Single mutations in a minibinder against an archaeal NUDIX domain-containing protein

The target was a NUDIX domain-containing protein from Archaea.

Target sequence: MVVETLRKKLGNFTPQNGIYGRDAAVCVLFNSSLELLLMKRTENPRDPWSGQISFPGGHFEPDDVYLHNTAMRELKEETGIQNAEIIGALNVHHPRNSPEMYVYPFICYRENFDGVRPQSGEVEYFLTPKIYELKVEKREIKIKKISFLEDCFLYKGEVIWGMTFRIINEILGLFQDH

Starting binder sequence: MIDLSKYDKKDLQFYLIDLIEKLEQGGLKFSVNSESRLGYEYIQELSKKELREEIARVKKAIEEIEKEEQ

Predicted complex (target, then binder):
């Protein structure tokens, strides 16, 4: 079982206090069909990076205390899913040239995604790709009429790139055991 | 002033995207989905005239890199 393999490879994690203004967390949620829960974020004309495909997640808030609580709070706020089992933590990620910003991914599990729905104005719709069907591609991305080439995954007409791609790629790397 | 010679083409393209957003919208938001924060605080200090000048400077730097790739 892929989830059990991940559990064994990641081991137990130690809760980590968040730092307000520096830290963010995302919830990498799997279900029993090995689907990931991803979100098409609403485009915001004042944010040229908006409208991407991403995991549920957001900035640490002081009341969260620990970063895994940030991931669970954001999951609930954005999707309506009240709880999920935390399987483990991945490595911290950073945006390009932004070593001062930390994004902590937590791998989570729930039997199914029943009842998921956009809970905030930041989520347009959900995507549920099976992780073993994602293959690395290259595509041209265009933002503000600037074109650049990115490694990505393609799913149902959407391009999954940037930090979301890097997190998924790290997970795929964990399966390389033979 | 940011030393553009320290950055690769993609870094400069991402910086250019942020500069254009600031010029066009008068503001620039940073979120967990932002792929770059290069020069973020510096961009906030620039007037519209200075933003146009910086955009031109970055475009020229990108063009020079593209010529070297040929």
């Amino acid at each position: 079982m892929v989830v059990e393999t991940l559990r064994k490879k990641l081991g137990n994690f130690t809760p980590q206090n968040g730092i307000y203004g520096r830290d963010a967390a995302v919830c990498v949620l799997f279900n029993s069909s090995l689907e990931l829960l991803l979100m098409k974020r609403t485009e915001n004309p004042r944010d040229p990076w908006s409208g991407q495909i991403s995991f549920p997640g957001g900035h640490f808030e002081p009341d969260d205390v620990y970063l895994h609580n940030t991931a669970m709070r954001e999951l609930k706020e954005e999707t309506g899913i009240q709880n999920a089992e935390i399987i483990g933590a991945l490595n911290v990620h950073h945006p390009r040239n932004s070593p001062e910003m930390y994004v902590y991914p937590f791998i989570c599990y729930r039997e199914n995604f029943d009842g998921v729905r956009p809970q905030s104005g930041e989520v347009e719709y959900f995507l549920t790709p099976k992780i073993y069907e994602l293959k690395v591609e290259k595509r041209e991305i265009k933002i503000k009429k600037i074109s650049f080439l990115e490694d990505c995954f393609l799913y149902k007409g959407e391009v999954i790139w940037g930090m979301t791609f890097r997190i998924i790629n790290e997970i795929l790397g964990l399966f390389q055991d033979h | 002033m940011i030393d553009l010679s320290k950055y690769d083409k993609k870094d400069l393209q991402f910086y250019l995207i942020d500069l254009i957003e600031k010029l066009e919208q008068g503001g620039l938001k940073f979120s967990v989905n932002s792929e770059s924060r290069l020069g973020y605080e510096y961009i906030q200090e620039l007037s519209k005239k200075e933003l146009r000048e910086e955009i031109a400077r970055v475009k020229k730097a990108i063009e020079e890199i593209e010529k070297e790739e040929q």

All structures and binding outcomes here were computed, and none was checked by experiment.

The starting design served as the first reference. In its first helix, F14M replaced a ring that lay against target W49, R96 and F148. This mutation was predicted to disfavor binding. M14 kept those neighbors and added target N97, but the binder shifted, and its D8 lost a salt bridge to target R96. A flexible methionine probably held this site less firmly than an aromatic ring.

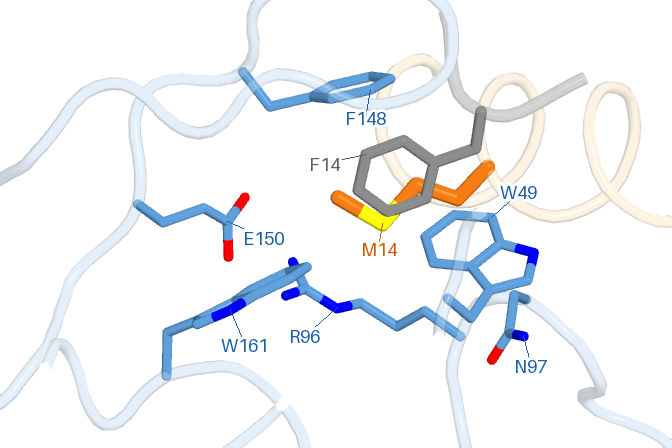
F14M near target W49, R96, N97 and F148, with the old side chain gray, the new one orange and target residues blue. Each close-up shows one of several predicted models, with close polar atoms joined by dashes; a bond that most other predictions lack is treated as absent in the text.

Q13E changed a helix residue that touched target I146 and hydrogen-bonded to the backbone of S147. If tested, this variant would be expected to fall far behind the reference. No reliable binding position emerged. Glutamate has nearly the shape of glutamine, so the added charge or the missing hydrogen-bond donor may have been responsible.

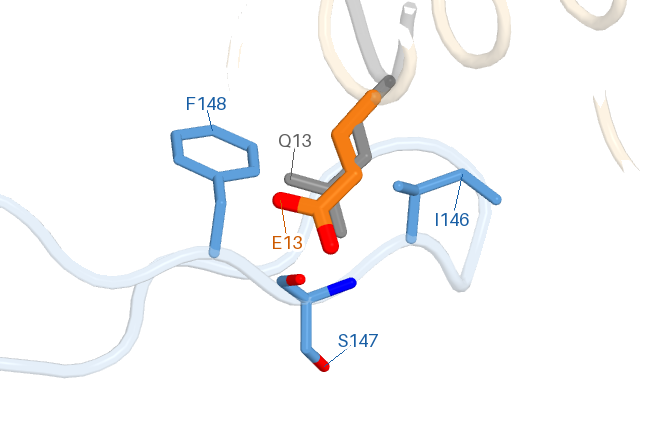
Q13E, overlaid on the reference pose, near target I146, S147 and F148.

D8W replaced a loop aspartate that formed a salt bridge with target R96. With this mutation, the binder was predicted to grip much more weakly. Its placement became uncertain, perhaps because a bulky, neutral ring could not reproduce the charge pairing.

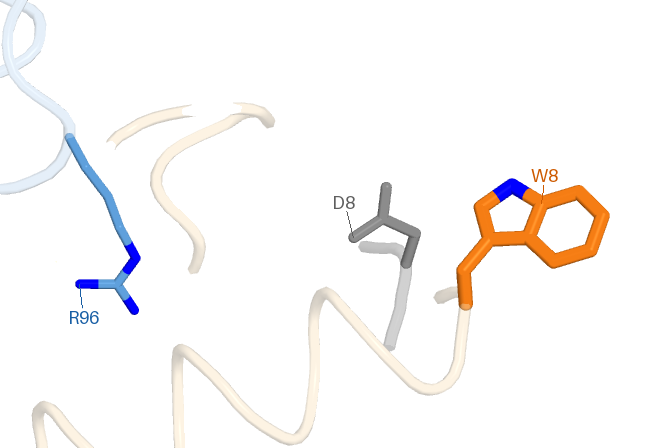
D8W beside target R96.

E24M altered a helix residue whose contact was a salt bridge to target K144. The mutation was predicted to disfavor binding strongly. The complex could not be modelled with confidence, which suggested that the lysine needed an acidic partner here.

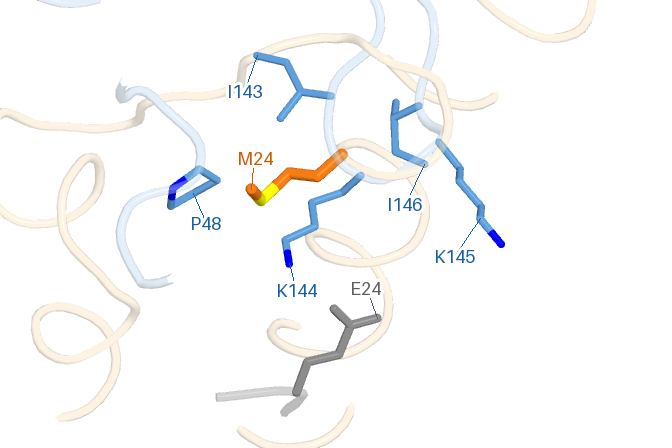
E24M, overlaid on the reference pose, near target I143, K144 and I146.

Q13Y put an aromatic ring in place of the glutamine that met target I146 and the S147 backbone. In a test, it should trail the reference by a wide margin. No dependable pose was found. As tyrosine is neutral, charge alone could not account for both results at this position, and the glutamine's particular fit seemed to matter.

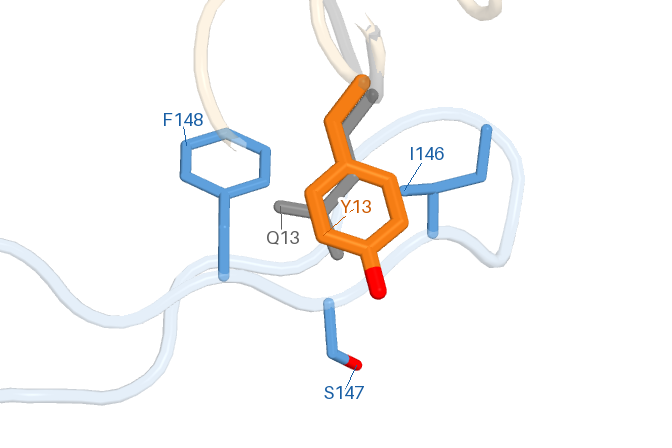
Q13Y near target I146, S147 and F148.

I17P changed a helix residue nestled among target P48, W49, I143, K144, I146 and F148. The predicted grip was far weaker, and the binder had no well-defined position. Proline probably both underfilled this largely hydrophobic patch and disturbed the helix.

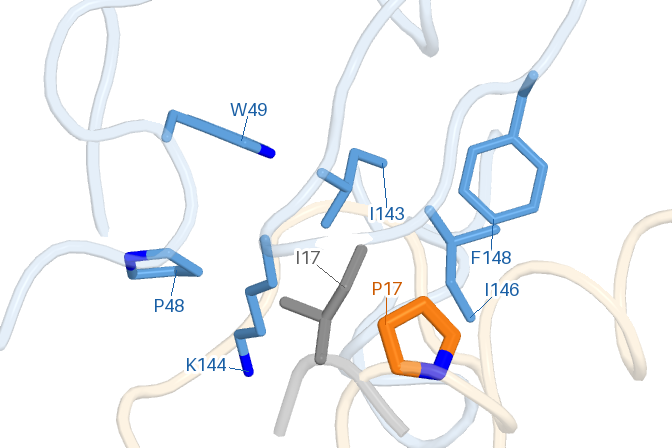
I17P among target P48, W49, I143, K144, I146 and F148.

E21R reversed the charge of a helix residue that rested against target R46, P48 and K144 and formed a salt bridge with the lysine. The mutation was computed to work against binding. R21 retained only the contact with target P48, plausibly because the basic R46 and K144 repelled it.

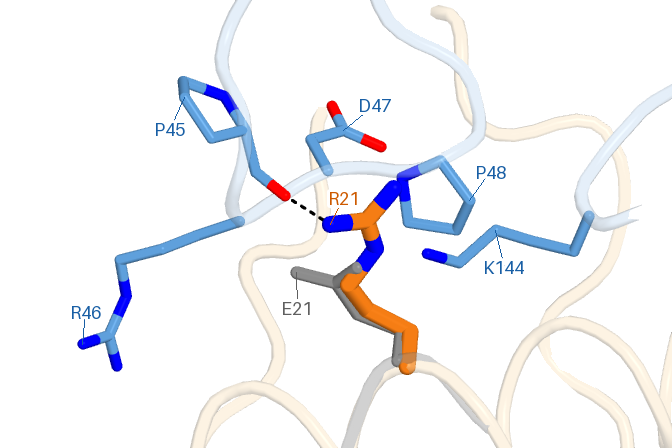
E21R near target R46, P48 and K144.

L38Y enlarged a loop residue that only grazed target N97. If tested, this variant should finish well behind the reference. It yielded no trustworthy pose, a result that the leucine's marginal contact did not explain.

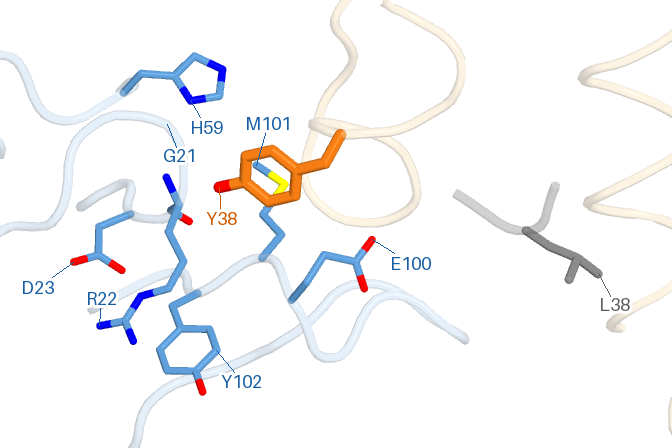
L38Y, overlaid on the reference pose, near target H59, E100, M101 and Y102.

D18N removed the charge from a helix residue that hydrogen-bonded to target W49. With it, the binder was predicted to grip better, and this variant became the reference. N18 kept the hydrogen bond. Elsewhere, binder Q25 reached target P45, binder F30 met W49, and binder E35 bonded to the M163 backbone, while binder S31 lost its bond to D47. The unchanged local contact did not explain the gain, which may have come from these wider adjustments.

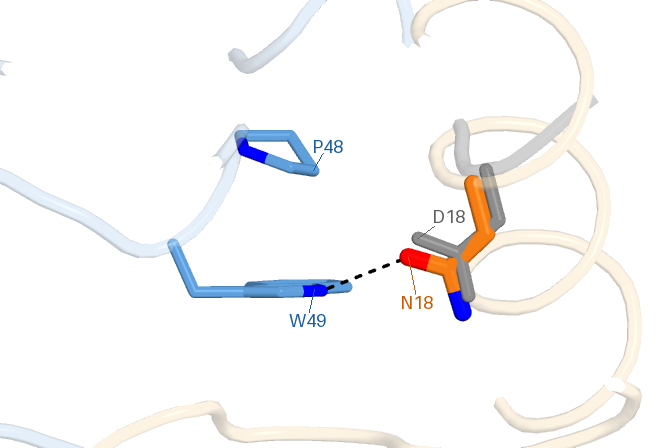
D18N beside target P48 and W49.

On this D18N background, K10D replaced a helix lysine that lay along target R96, hydrogen-bonded to the L149 backbone and formed a salt bridge with E150. The mutation was predicted to disfavor binding heavily. D10 paired with target R96 but lost the backbone bond and sat close to the like-charged E150. The new salt bridge apparently could not offset those changes.

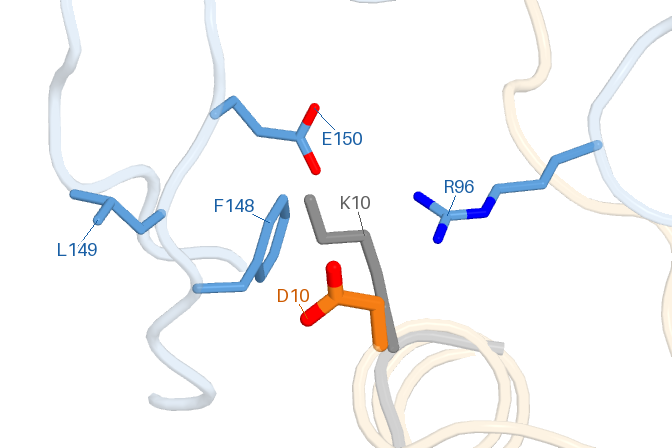
K10D near target R96, L149 and E150.

L16V shortened a helix side chain that leaned on target I146. Put to the test, it would be expected to rank far below the reference. V16 made no consistent contact with the target, and the binder adopted a different pose. Valine's shorter reach and lower preference for helices may both have contributed.

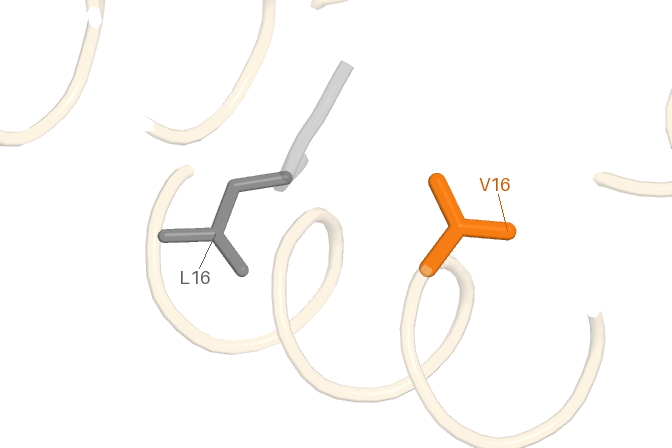
L16V, with the reference binder overlaid on the variant's pose and no target residue close enough to be drawn.

Q13A trimmed the side chain that contacted target I146 and the S147 backbone to a methyl group. The modelled grip was much worse. The binder sat differently, with A13 touching only target F148. Charged, larger and smaller replacements had now all fared poorly, consistent with a need for glutamine's length and amide group together.

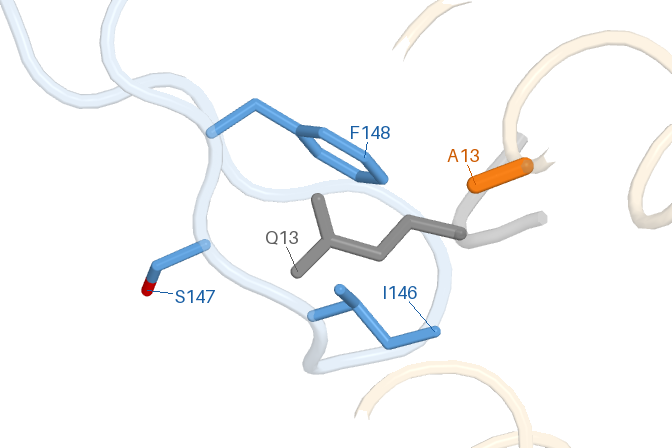
Q13A near target I146, S147 and F148.

K10Y exchanged the lysine that engaged target R96, L149 and E150 for an aromatic residue. This mutation was predicted to weaken binding greatly. Y10 lay against target R96, F148 and E150 and hydrogen-bonded to E150. Like aspartate, however, it lacked the E150 salt bridge and the L149 backbone bond, suggesting that these mattered more than added packing.

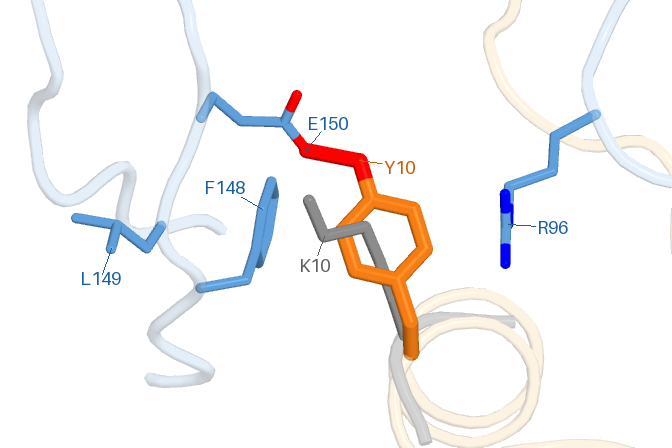
K10Y near target R96, F148, L149 and E150.

I17Q introduced a polar side chain where isoleucine met target P48, W49, I143, K144, I146 and F148. If tested, it should come out far behind the reference. No convincing binding arrangement was obtained. Glutamine is well tolerated in helices, so loss of the isoleucine's hydrophobic packing was the likeliest cause shared with I17P.

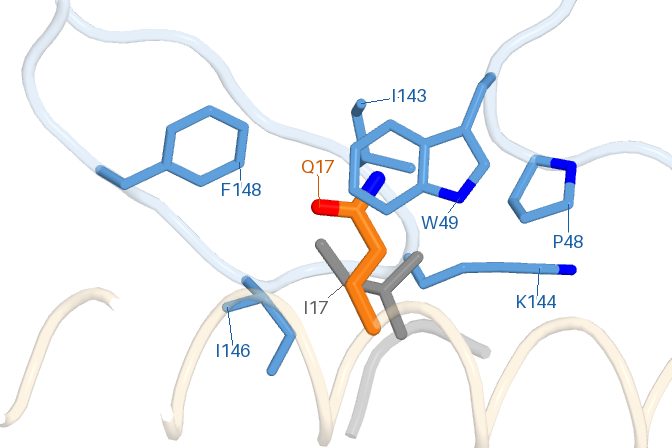
I17Q, overlaid on the reference pose, among target P48, W49, I143, K144, I146 and F148.

E35A truncated a loop glutamate that contacted target W49, W161 and G162, hydrogen-bonded to the backbones of R96 and M163, and formed a salt bridge with R166. With this mutation, the binder was predicted to hold the target far less well. A35 made only backbone hydrogen bonds, to target N97 and S98, and binder I17, Q25 and L28 each lost a contact. The glutamate thus appeared to anchor the loop and help seat the helix.

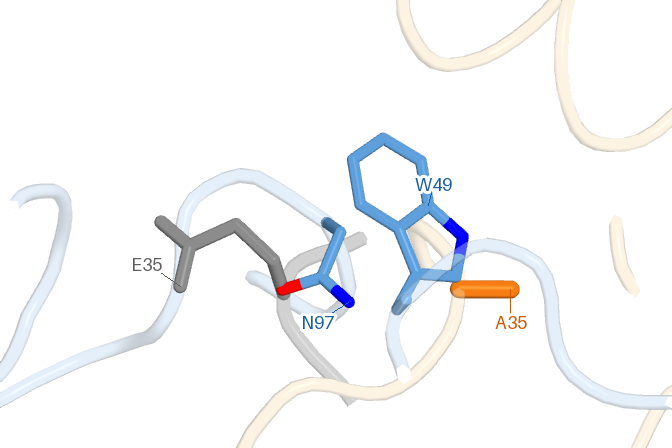
E35A, with the reference binder overlaid on the variant's pose, near target W49 and N97.

E21N replaced the glutamate that, in the reference, touched target R46, P48 and K144, with a hydrogen bond to the R46 backbone and a salt bridge to K144. The mutation was predicted to favor binding and was retained alongside D18N. N21 hydrogen-bonded to target K144 and to the backbones of both P45 and R46, while still touching P48. Binder S31 regained its bond to target D47, and binder R37 formed a salt bridge with target E100. A short, neutral amide probably suited these backbone groups without the repulsion that arginine would face.

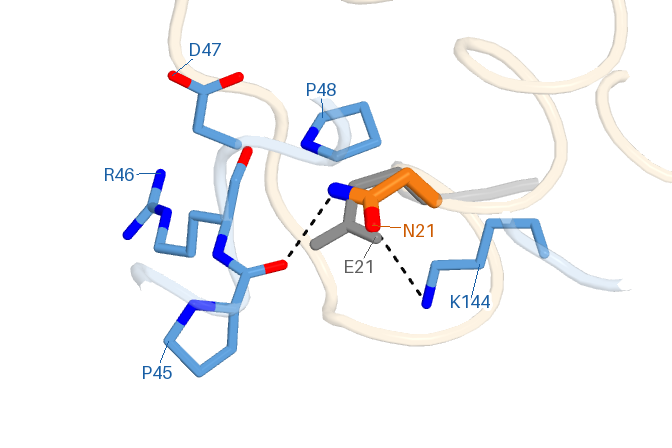
E21N near target P45, R46, P48 and K144.

The best design overall carried D18N and E21N. It had a confidently modelled interface and was predicted to bind far better than the starting design.

Final binder sequence: MIDLSKYDKKDLQFYLINLINKLEQGGLKFSVNSESRLGYEYIQELSKKELREEIARVKKAIEEIEKEEQ

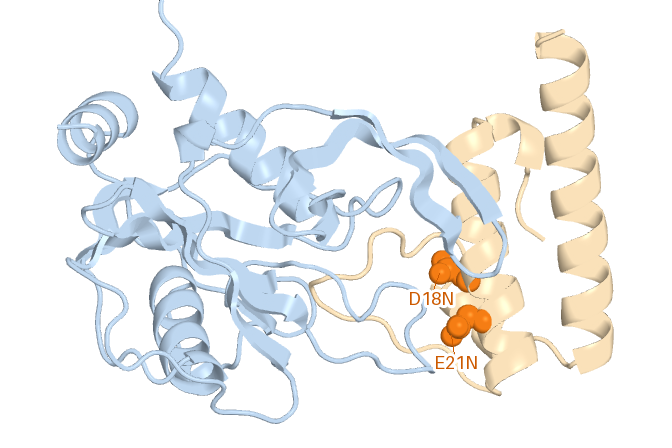
The final complex, with the target pale blue, the binder pale orange and the side chains changed by D18N and E21N as orange spheres.

The predictions favored a helix presenting hydrophobic side chains to the target patch around P48, W49, I146 and F148, with an aromatic ring at binder position 14, leucine at 16 and isoleucine at 17. Around these, they favored complementary charges: binder D8 for target R96, binder K10 for target E150, binder E24 for target K144, and the loop's E35 for target R166. Neutral amides were preferred at three sites, with binder Q13 bonding to the target S147 backbone, binder N18 to target W49, and binder N21 to target K144 and the P45 and R46 backbones.

The predictions argued against shrinking the hydrophobic side chains, placing proline or glutamine at binder position 17, and putting tyrosine at 38. They also disfavored like charges, whether an acid at binder position 10 beside target E150 or a base at 21 beside target R46 and K144. Giving up a salt bridge was favored only at position 21, where hydrogen bonds took its place.